# Changing a nanobody against an OmpR family response regulator

The target was a DNA-binding response regulator of the OmpR family, possibly a single domain of it.

Target sequence: MKKCIYVVEDNPSIREIIEFLLIEELYEVKTCPTISDFWLEMNKHLPDMVILDIMLPDGSGLDICNRLKQNIKTHRIPVMMMSANNHLNAVKAKCDAEDFINKPFDLNDFASRIERYLAA

Starting nanobody (VHH) sequence: EVQLLESGGGEVQPGGSLRLSCAASGFGVSDANMSWYRQAPGKQREWVSIIFASGFIAYAESVKGRFTISRDNAKNTLYLQMSSLRAEDTAVYYCARFILADERGSRRLINYWGQGTLVTVKP

The predicted pose of the binder on its target:
């Protein structure tokens, strides 16, 4: 069975690249441009991993991360946060995500990190 | 129907340049997601560069700064300009059109491949 990854990212070009890369790595992937779309998908099916942009048009990905980590049904789902520039240290202090990656990111590094979290 | 014909491969010295061409028929390159892949002897096929229908472009880290993907919509042709070539760039290069499709409740990537063109970088 393919591992399923949910990605919350409002930039359509970044969504296209991430979708291509993850499908090439034989994952099932759902991309969500907003927090609202993410919670709609979460109500249907829980993923094996969540990848979140911090700044989203309808709020903060930090709130998603904190809600996931505080819920017994979802707290074990690995979370990777995507951060633009200068925010990484502040973000690390505000949520219990498993990983933090800066944008722009190396596509091979991105795929390698995901494999580590889903292999466990 | 969908046809992709690569050309422009050949032998080159290290540090040299080549331009690969991919003539498309059966669809318009401006409306398609297209890519270049390569396969070195004894290795798995790997993606090299992508141009999405939207115009967004991405490169594999190993070729960033050395390779440039482009398309000419009037000639219905995809290009890969390769420079600063190295021995590890030796491979058969494939042009592809790709589609994300639903299959049995999941999405998968369907590629339409050309026959490939050989690039050899002399040691």
């Amino acid at each position: 069975m393919k591992k399923c990854i949910y990605v919350v990212e409002d930039n359509p070009s970044i969504r296209e690249i991430i979708e291509f890369l993850l499908i090439e790595e034989l994952y099932e992937v759902k991309t969500c441009p907003t927090i609202s779309d993410f919670w709609l998908e979460m109500n249907k099916h829980l993923p094996d991993m969540v990848i979140l942009d911090i700044m989203l048009p309808d709020g903060s990905g930090l709130d998603i991360c904190n809600r996931l980590k505080q819920n017994i049904k979802t707290h074990r789902i690995p979370v990777m946060m995507m951060s633009a520039n200068n925010h990484l240290n502040a973000v690390k202090a505000k949520c219990d995500a498993e990983d933090f990656i800066n944008k722009p990111f190396d596509l091979n590094d991105f795929a390698s990190r995901i494999e580590r979290y889903l292999a466990a | 129907e969908v046809q992709l014909l690569e050309s422009g491969g050949g032998e080159v010295q290290p540090g040299g340049s080549l331009r690969l061409s991919c003539a498309a028929s059966g669809f318009g390159v401006s409306d398609a997601n297209m890519s270049w892949y390569r396969q070195a002897p004894g290795k798995q096929r790997e993606w090299v560069s992508i141009i999405f229908a939207s115009g967004f472009i991405a490169y594999a880290e190993s070729v960033k700064g050395r390779f440039t993907i482009s398309r000419d919509n009037a000639k219905n042709t995809l290009y890969l300009q390769m420079s600063s070539l190295r021995a590890e760039d030796t491979a058969v290069y494939y042009c592809a059109r790709f589609i994300l499709a639903d299959e049995r409740g999941s999405r998968r990537l369907i590629n339409y491949w050309g026959q490939g063109t050989l690039v050899t970088v002399k040691p």

Nothing was measured in a laboratory: all structures and effects on binding were predicted by a model. Residues are numbered sequentially along each chain, without an antibody numbering scheme.

## The site

The site centered on a target helix where hydrophobic Ile17, Phe20 and Ile23 lay among acidic Glu16, Glu19 and Glu24. The nanobody covered it with its CDR2 and CDR3 loops and part of its framework. Framework Trp47 rested against the target's Phe20 and Leu107, while framework Tyr37 hydrogen-bonded to the target's Glu24.

Each variant was made from the best design so far, called the template, and compared with it.

## Leucine 100 to isoleucine

Leu100 in CDR3, which lay against the target's Ile23, became isoleucine. The variant ranked better and became the template.

Ile100 kept that contact, while the nanobody's Trp47 and Arg107 gained packing against target Leu21 and Ile23, respectively. Branching nearer the backbone may have seated the loop better without sacrificing hydrophobicity.

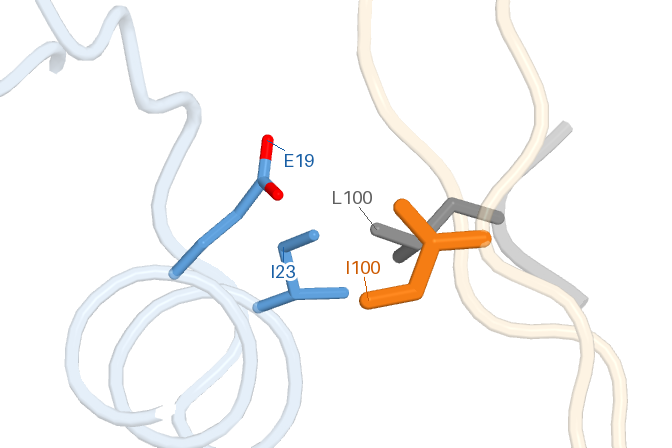
Leucine 100 to isoleucine, with the old side chain in gray, the new one in orange and the target's Glu19 and Ile23 in blue. Each close-up shows one of several predicted models, with close polar atoms joined by dashes; a bond that most other predictions lack is treated as absent in the text.

## Phenylalanine 98 to lysine

Lysine replaced CDR3's Phe98, whose ring met the target's Phe20. The change was predicted to destabilize the complex and was dropped.

The model could not place this variant reliably. Burying a charged group beside an aromatic ring was plausibly costly.

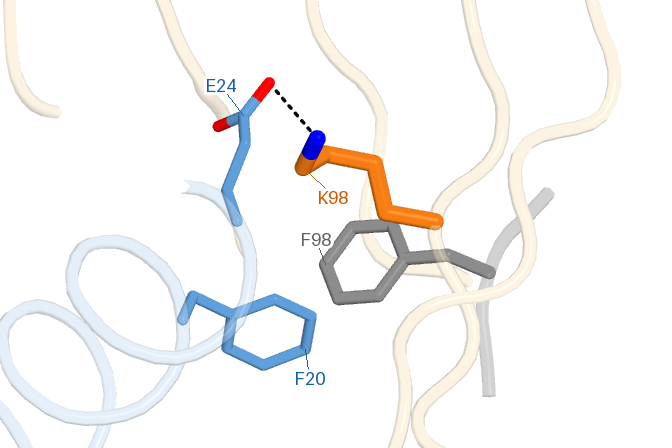
Phenylalanine 98 to lysine, with the target's Phe20 and Glu24.

## Arginine 108 to phenylalanine

Arg108 in CDR3, which only grazed the target's Ile23, became phenylalanine. The variant ranked about the same, so the template stood.

The ring made equally little contact, suggesting a peripheral position. Neighboring Leu109 gained packing against the target's Ile23 and Glu24, to no clear benefit.

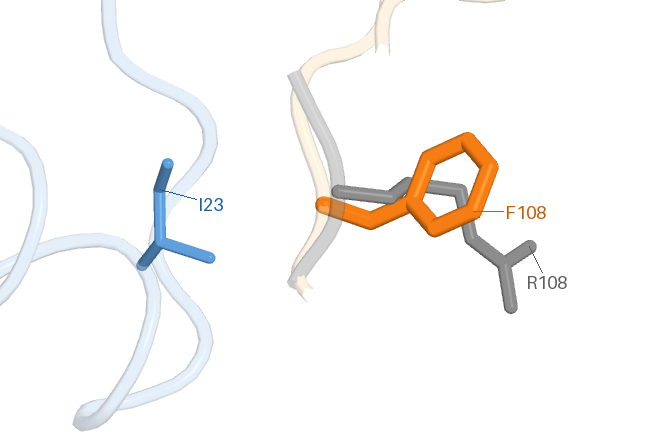
Arginine 108 to phenylalanine, with the target's Ile23.

## Phenylalanine 56 to arginine

Phe56 in CDR2 covered the target's Ser13 and Ile17 and was changed to arginine. By the model, the variant was far less likely to bind, and Phe56 stayed.

No dependable bound structure emerged. A flexible, charged side chain was probably a poor substitute for a ring that shielded the target's Ile17 from water.

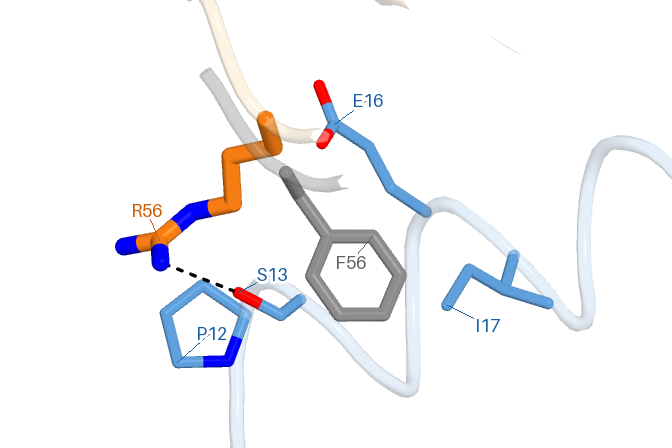
Phenylalanine 56 to arginine, with the target's Pro12, Ser13, Glu16 and Ile17.

## Isoleucine 50 to methionine and serine 106 to asparagine

Methionine replaced Ile50 in CDR2, which pressed against the target's Phe20, and asparagine replaced Ser106 in CDR3, which brushed the target's Glu28. The pair ranked worse and was set aside.

The binding geometry was uncertain. Flexible methionine may have fitted Phe20 less neatly, but the two effects could not be separated.

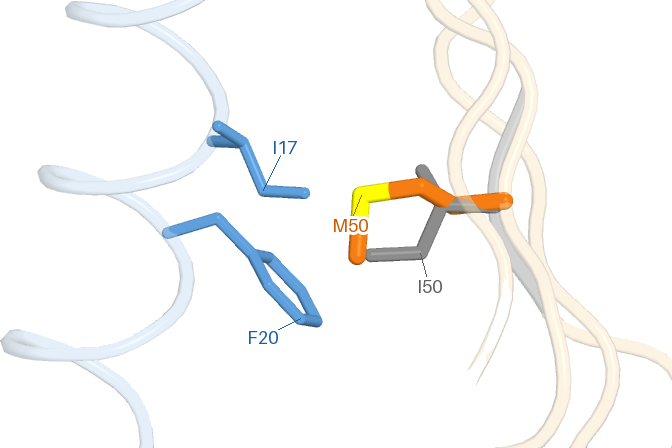
Isoleucine 50 to methionine, with the target's Ile17 and Phe20.

## Isoleucine 99 to threonine and asparagine 111 to histidine

In CDR3, Ile99 became threonine and Asn111 became histidine; neither had touched the target consistently. Together the changes were predicted to stabilize the complex, and both entered the template.

Thr99 still made no lasting contact, and His111 just reached the target's Glu24. Elsewhere, nanobody Glu61 gained packing against target Asn108, as did nanobody Leu109 against target Ile23 and Glu24. The benefit may have been indirect, through loop shape, and could not be assigned to either change alone.

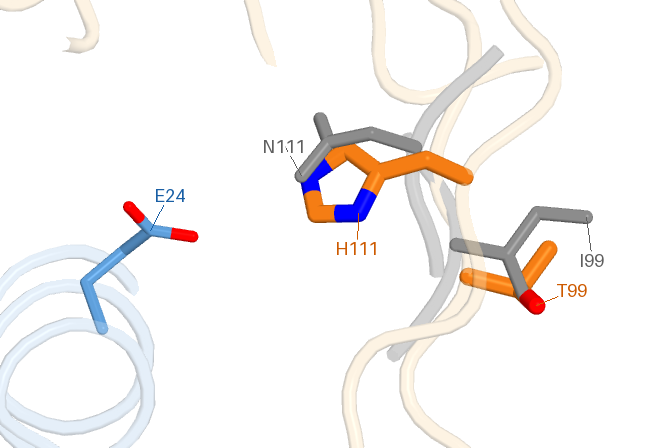
Isoleucine 99 to threonine and asparagine 111 to histidine, with the target's Glu24.

## Phenylalanine 98 to tyrosine and isoleucine 100 to tryptophan

Tyrosine replaced CDR3's Phe98, beside the target's Phe20, and tryptophan replaced Ile100, which by then touched the target's Glu19 and Ile23. The variant ranked far worse, and neither change was kept.

Both new residues held those contacts, and Trp100 also reached Phe20. Nanobody Ala58 lost target Ile17, while nanobody Glu61 exchanged packing against target Asn108 for a backbone hydrogen bond with target Asp106. The combined bulk may have shifted the nanobody: touching more residues need not mean fitting better.

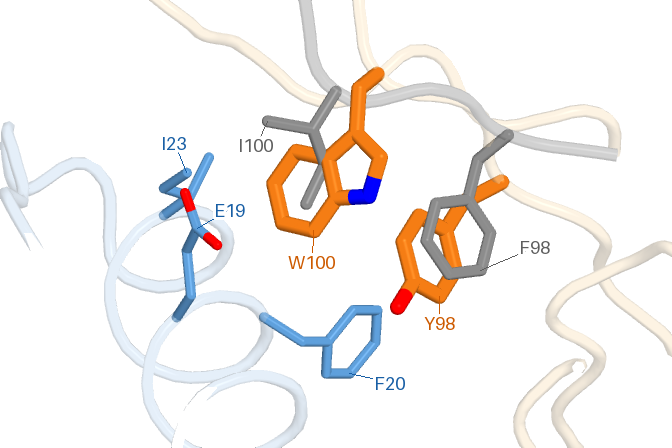
Phenylalanine 98 to tyrosine and isoleucine 100 to tryptophan, with the target's Glu19, Phe20 and Ile23.

## Arginine 107 to tyrosine

Arg107 in CDR3, which formed a salt bridge with the target's Glu19, became tyrosine. This was predicted to destabilize the complex greatly, so arginine remained.

Tyr107 lay against the target's Ile23 and made a backbone hydrogen bond with its Lys2. These contacts apparently could not replace a charge pair on such an acidic helix.

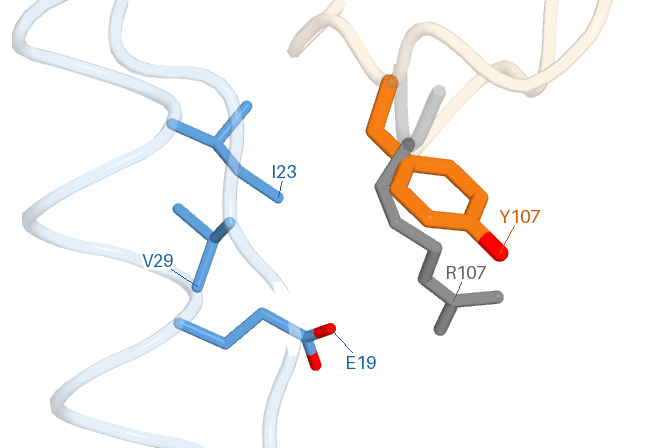
Arginine 107 to tyrosine, with the target's Glu19, Ile23 and Val29.

## Glycine 28 to threonine and alanine 101 to valine

Gly28 in CDR1 became threonine and Ala101 in CDR3 became valine, both at positions without persistent target contact. By the model, the variant was about as likely to bind, and the template was unchanged.

Neither new side chain engaged the target, which probably explained the tolerance.

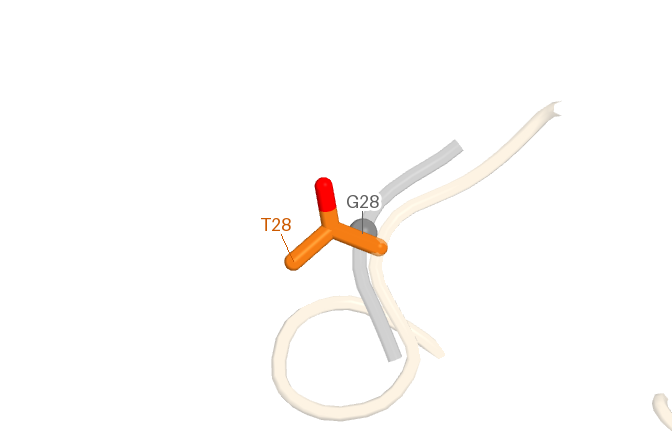
Glycine 28 to threonine, with no target residue near enough to draw.

## Leucine 109 to isoleucine

Isoleucine replaced CDR3's Leu109, which spanned the target's Phe20, Ile23 and Glu24. The ranking hardly moved, and leucine was retained.

Ile109 reached the same residues, although nanobody Glu61 lost its packing against target Asn108. Hydrophobic character and size seemed to matter more here than branching.

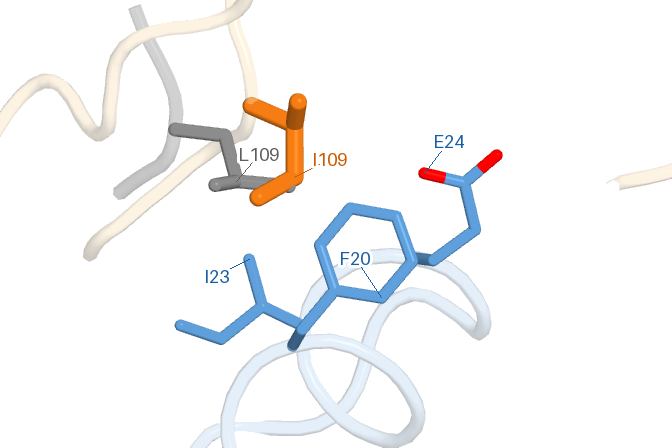
Leucine 109 to isoleucine, with the target's Phe20, Ile23 and Glu24.

## Phenylalanine 52 to asparagine

Phe52 in CDR2 lay across the target's Glu16 and Ile17 and was changed to asparagine. The variant ranked worse and was not carried forward.

Asn52 still touched Ile17 and hydrogen-bonded to target Ser13. Among other gains, nanobody Asn33 hydrogen-bonded to target Glu16, and nanobody Lys64 formed a salt bridge with target Asp106. However, CDR2's Ser54, Phe56 and Ala58 each lost a contact. The new polar interactions apparently did not repay the loss of a broad nonpolar surface.

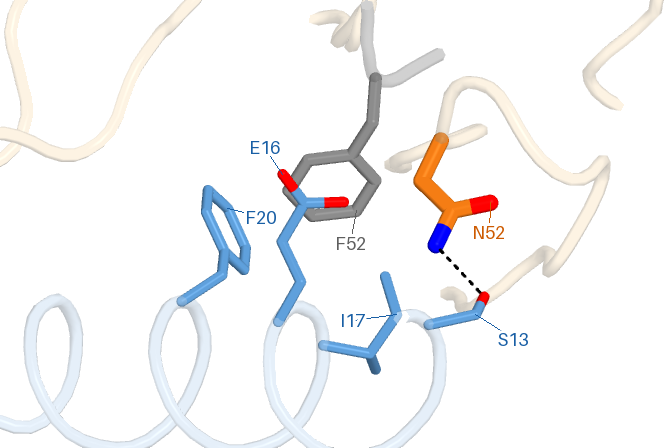
Phenylalanine 52 to asparagine, with the target's Ser13, Glu16, Ile17 and Phe20.

## Phenylalanine 56 to isoleucine and leucine 109 to aspartate

CDR2's Phe56, over the target's Ser13 and Ile17, became isoleucine, and CDR3's Leu109, over the target's Phe20, Ile23 and Glu24, became aspartate. The model judged the variant far less likely to bind, and the template stood.

No trustworthy arrangement of the complex was found. Aspartate would have brought negative charge to a hydrophobic patch beside Glu24, though losing the ring at position 56 may also have contributed.

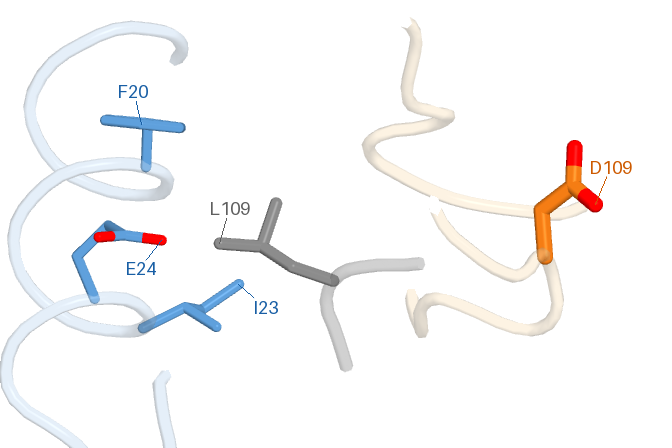
Leucine 109 to aspartate, laid onto the template's pose, with the target's Phe20, Ile23 and Glu24.

## Phenylalanine 52 to aspartate

Aspartate replaced Phe52, the CDR2 ring against the target's Glu16 and Ile17. The change was predicted to destabilize the complex severely and was discarded.

Asp52 still touched Ile17 but put its negative charge close to Glu16. Among other shifts, nanobody Ala58 lost target Ile17 and nanobody Ile100 lost target Ile23. Since similarly sized asparagine had cost less, repulsion probably added to the penalty for removing the ring.

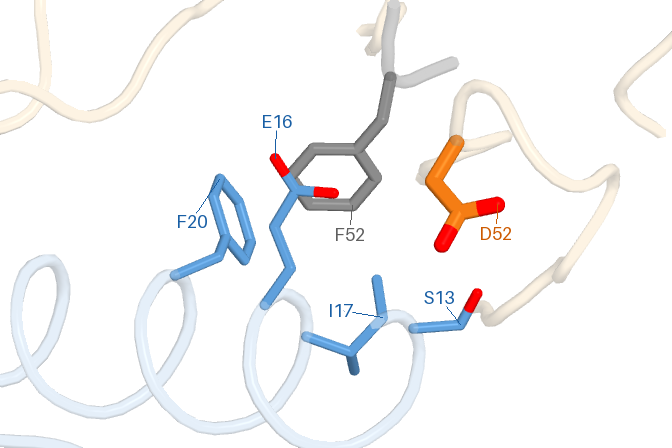
Phenylalanine 52 to aspartate, with the target's Ser13, Glu16, Ile17 and Phe20.

## Phenylalanine 98 to valine

Phe98 in CDR3, in contact with the target's Phe20, became valine. By the model, this variant was more likely to bind, and it became the template.

Val98 still met Phe20. Nanobody Phe56 traded target Ser13 for Leu107, nanobody Glu61 hydrogen-bonded to target Asn108, and nanobody Ala58 left target Ile17. A smaller hydrophobic residue may have let the surfaces settle together more comfortably. The hydrogen bond to target Glu16 also passed from nanobody Ser54 to Asn33, but both position 52 variants had shown that exchange, so it could not alone explain the gain.

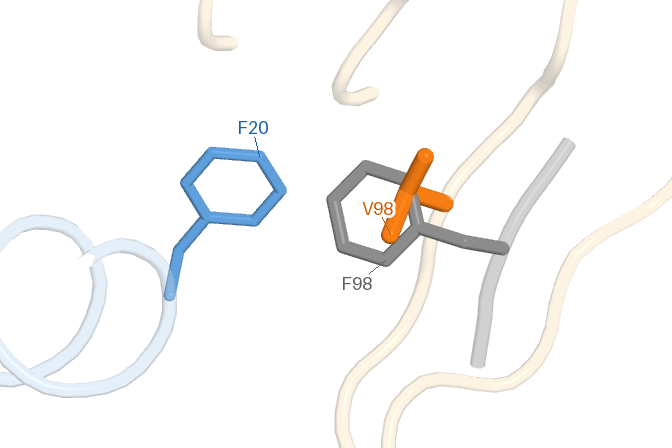
Phenylalanine 98 to valine, with the target's Phe20.

## Isoleucine 50 to valine and valine 98 to leucine

Ile50 in CDR2 and Val98 in CDR3, both against the target's Phe20, became valine and leucine, respectively. The variant ranked far worse, leaving the template as it was.

The model gave no reliable placement. Shrinking one neighbor of Phe20 while enlarging another may have spoiled the fit, though either change could have dominated.

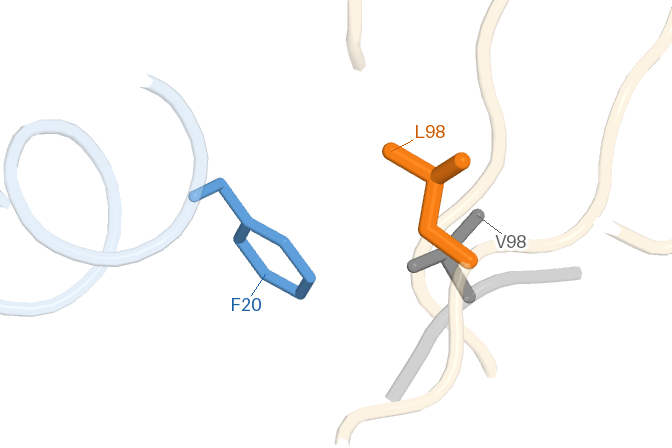
Valine 98 to leucine, with the target's Phe20.

## The resulting design

The best design overall was: EVQLLESGGGEVQPGGSLRLSCAASGFGVSDANMSWYRQAPGKQREWVSIIFASGFIAYAESVKGRFTISRDNAKNTLYLQMSSLRAEDTAVYYCARVTIADERGSRRLIHYWGQGTLVTVKP

It combined phenylalanine 98 to valine, isoleucine 99 to threonine, leucine 100 to isoleucine and asparagine 111 to histidine, all in CDR3. It ranked far better than the start, and its interface was predicted with moderate confidence.

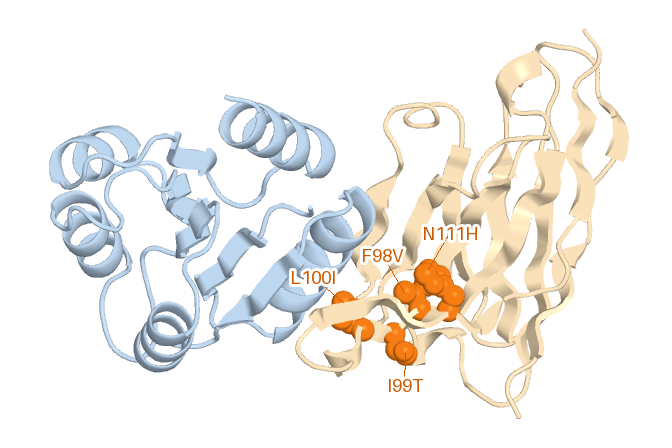
The whole final complex, with the target in pale blue, the nanobody in pale orange and side chains differing from the start as orange spheres.

## What this target wants from a binder

The predictions favored a closely fitted hydrophobic surface around the target's Phe20, supplied by the nanobody's Trp47, Ile50, Val98, Ile100 and Leu109. Compact, beta-branched side chains suited positions 98 and 100, while position 109 accepted leucine or isoleucine. Phenylalanines at 52 and 56 were favored as cover for the target's Ile17.

Around this core, the preferred design paired Arg107 with target Glu19, and also Tyr37 with target Glu24 and Lys64 with target Asp106, though those framework positions were never varied. Thr99 and His111 were favored together despite little direct contact.

The predictions argued against polar or charged replacements in the hydrophobic core, especially an acid beside the target's Glu16, and against giving up the Arg107 salt bridge. They also disfavored enlarging nanobody positions 98 and 100 together, and warned that even conservative changes around the target's Phe20 could be costly when paired.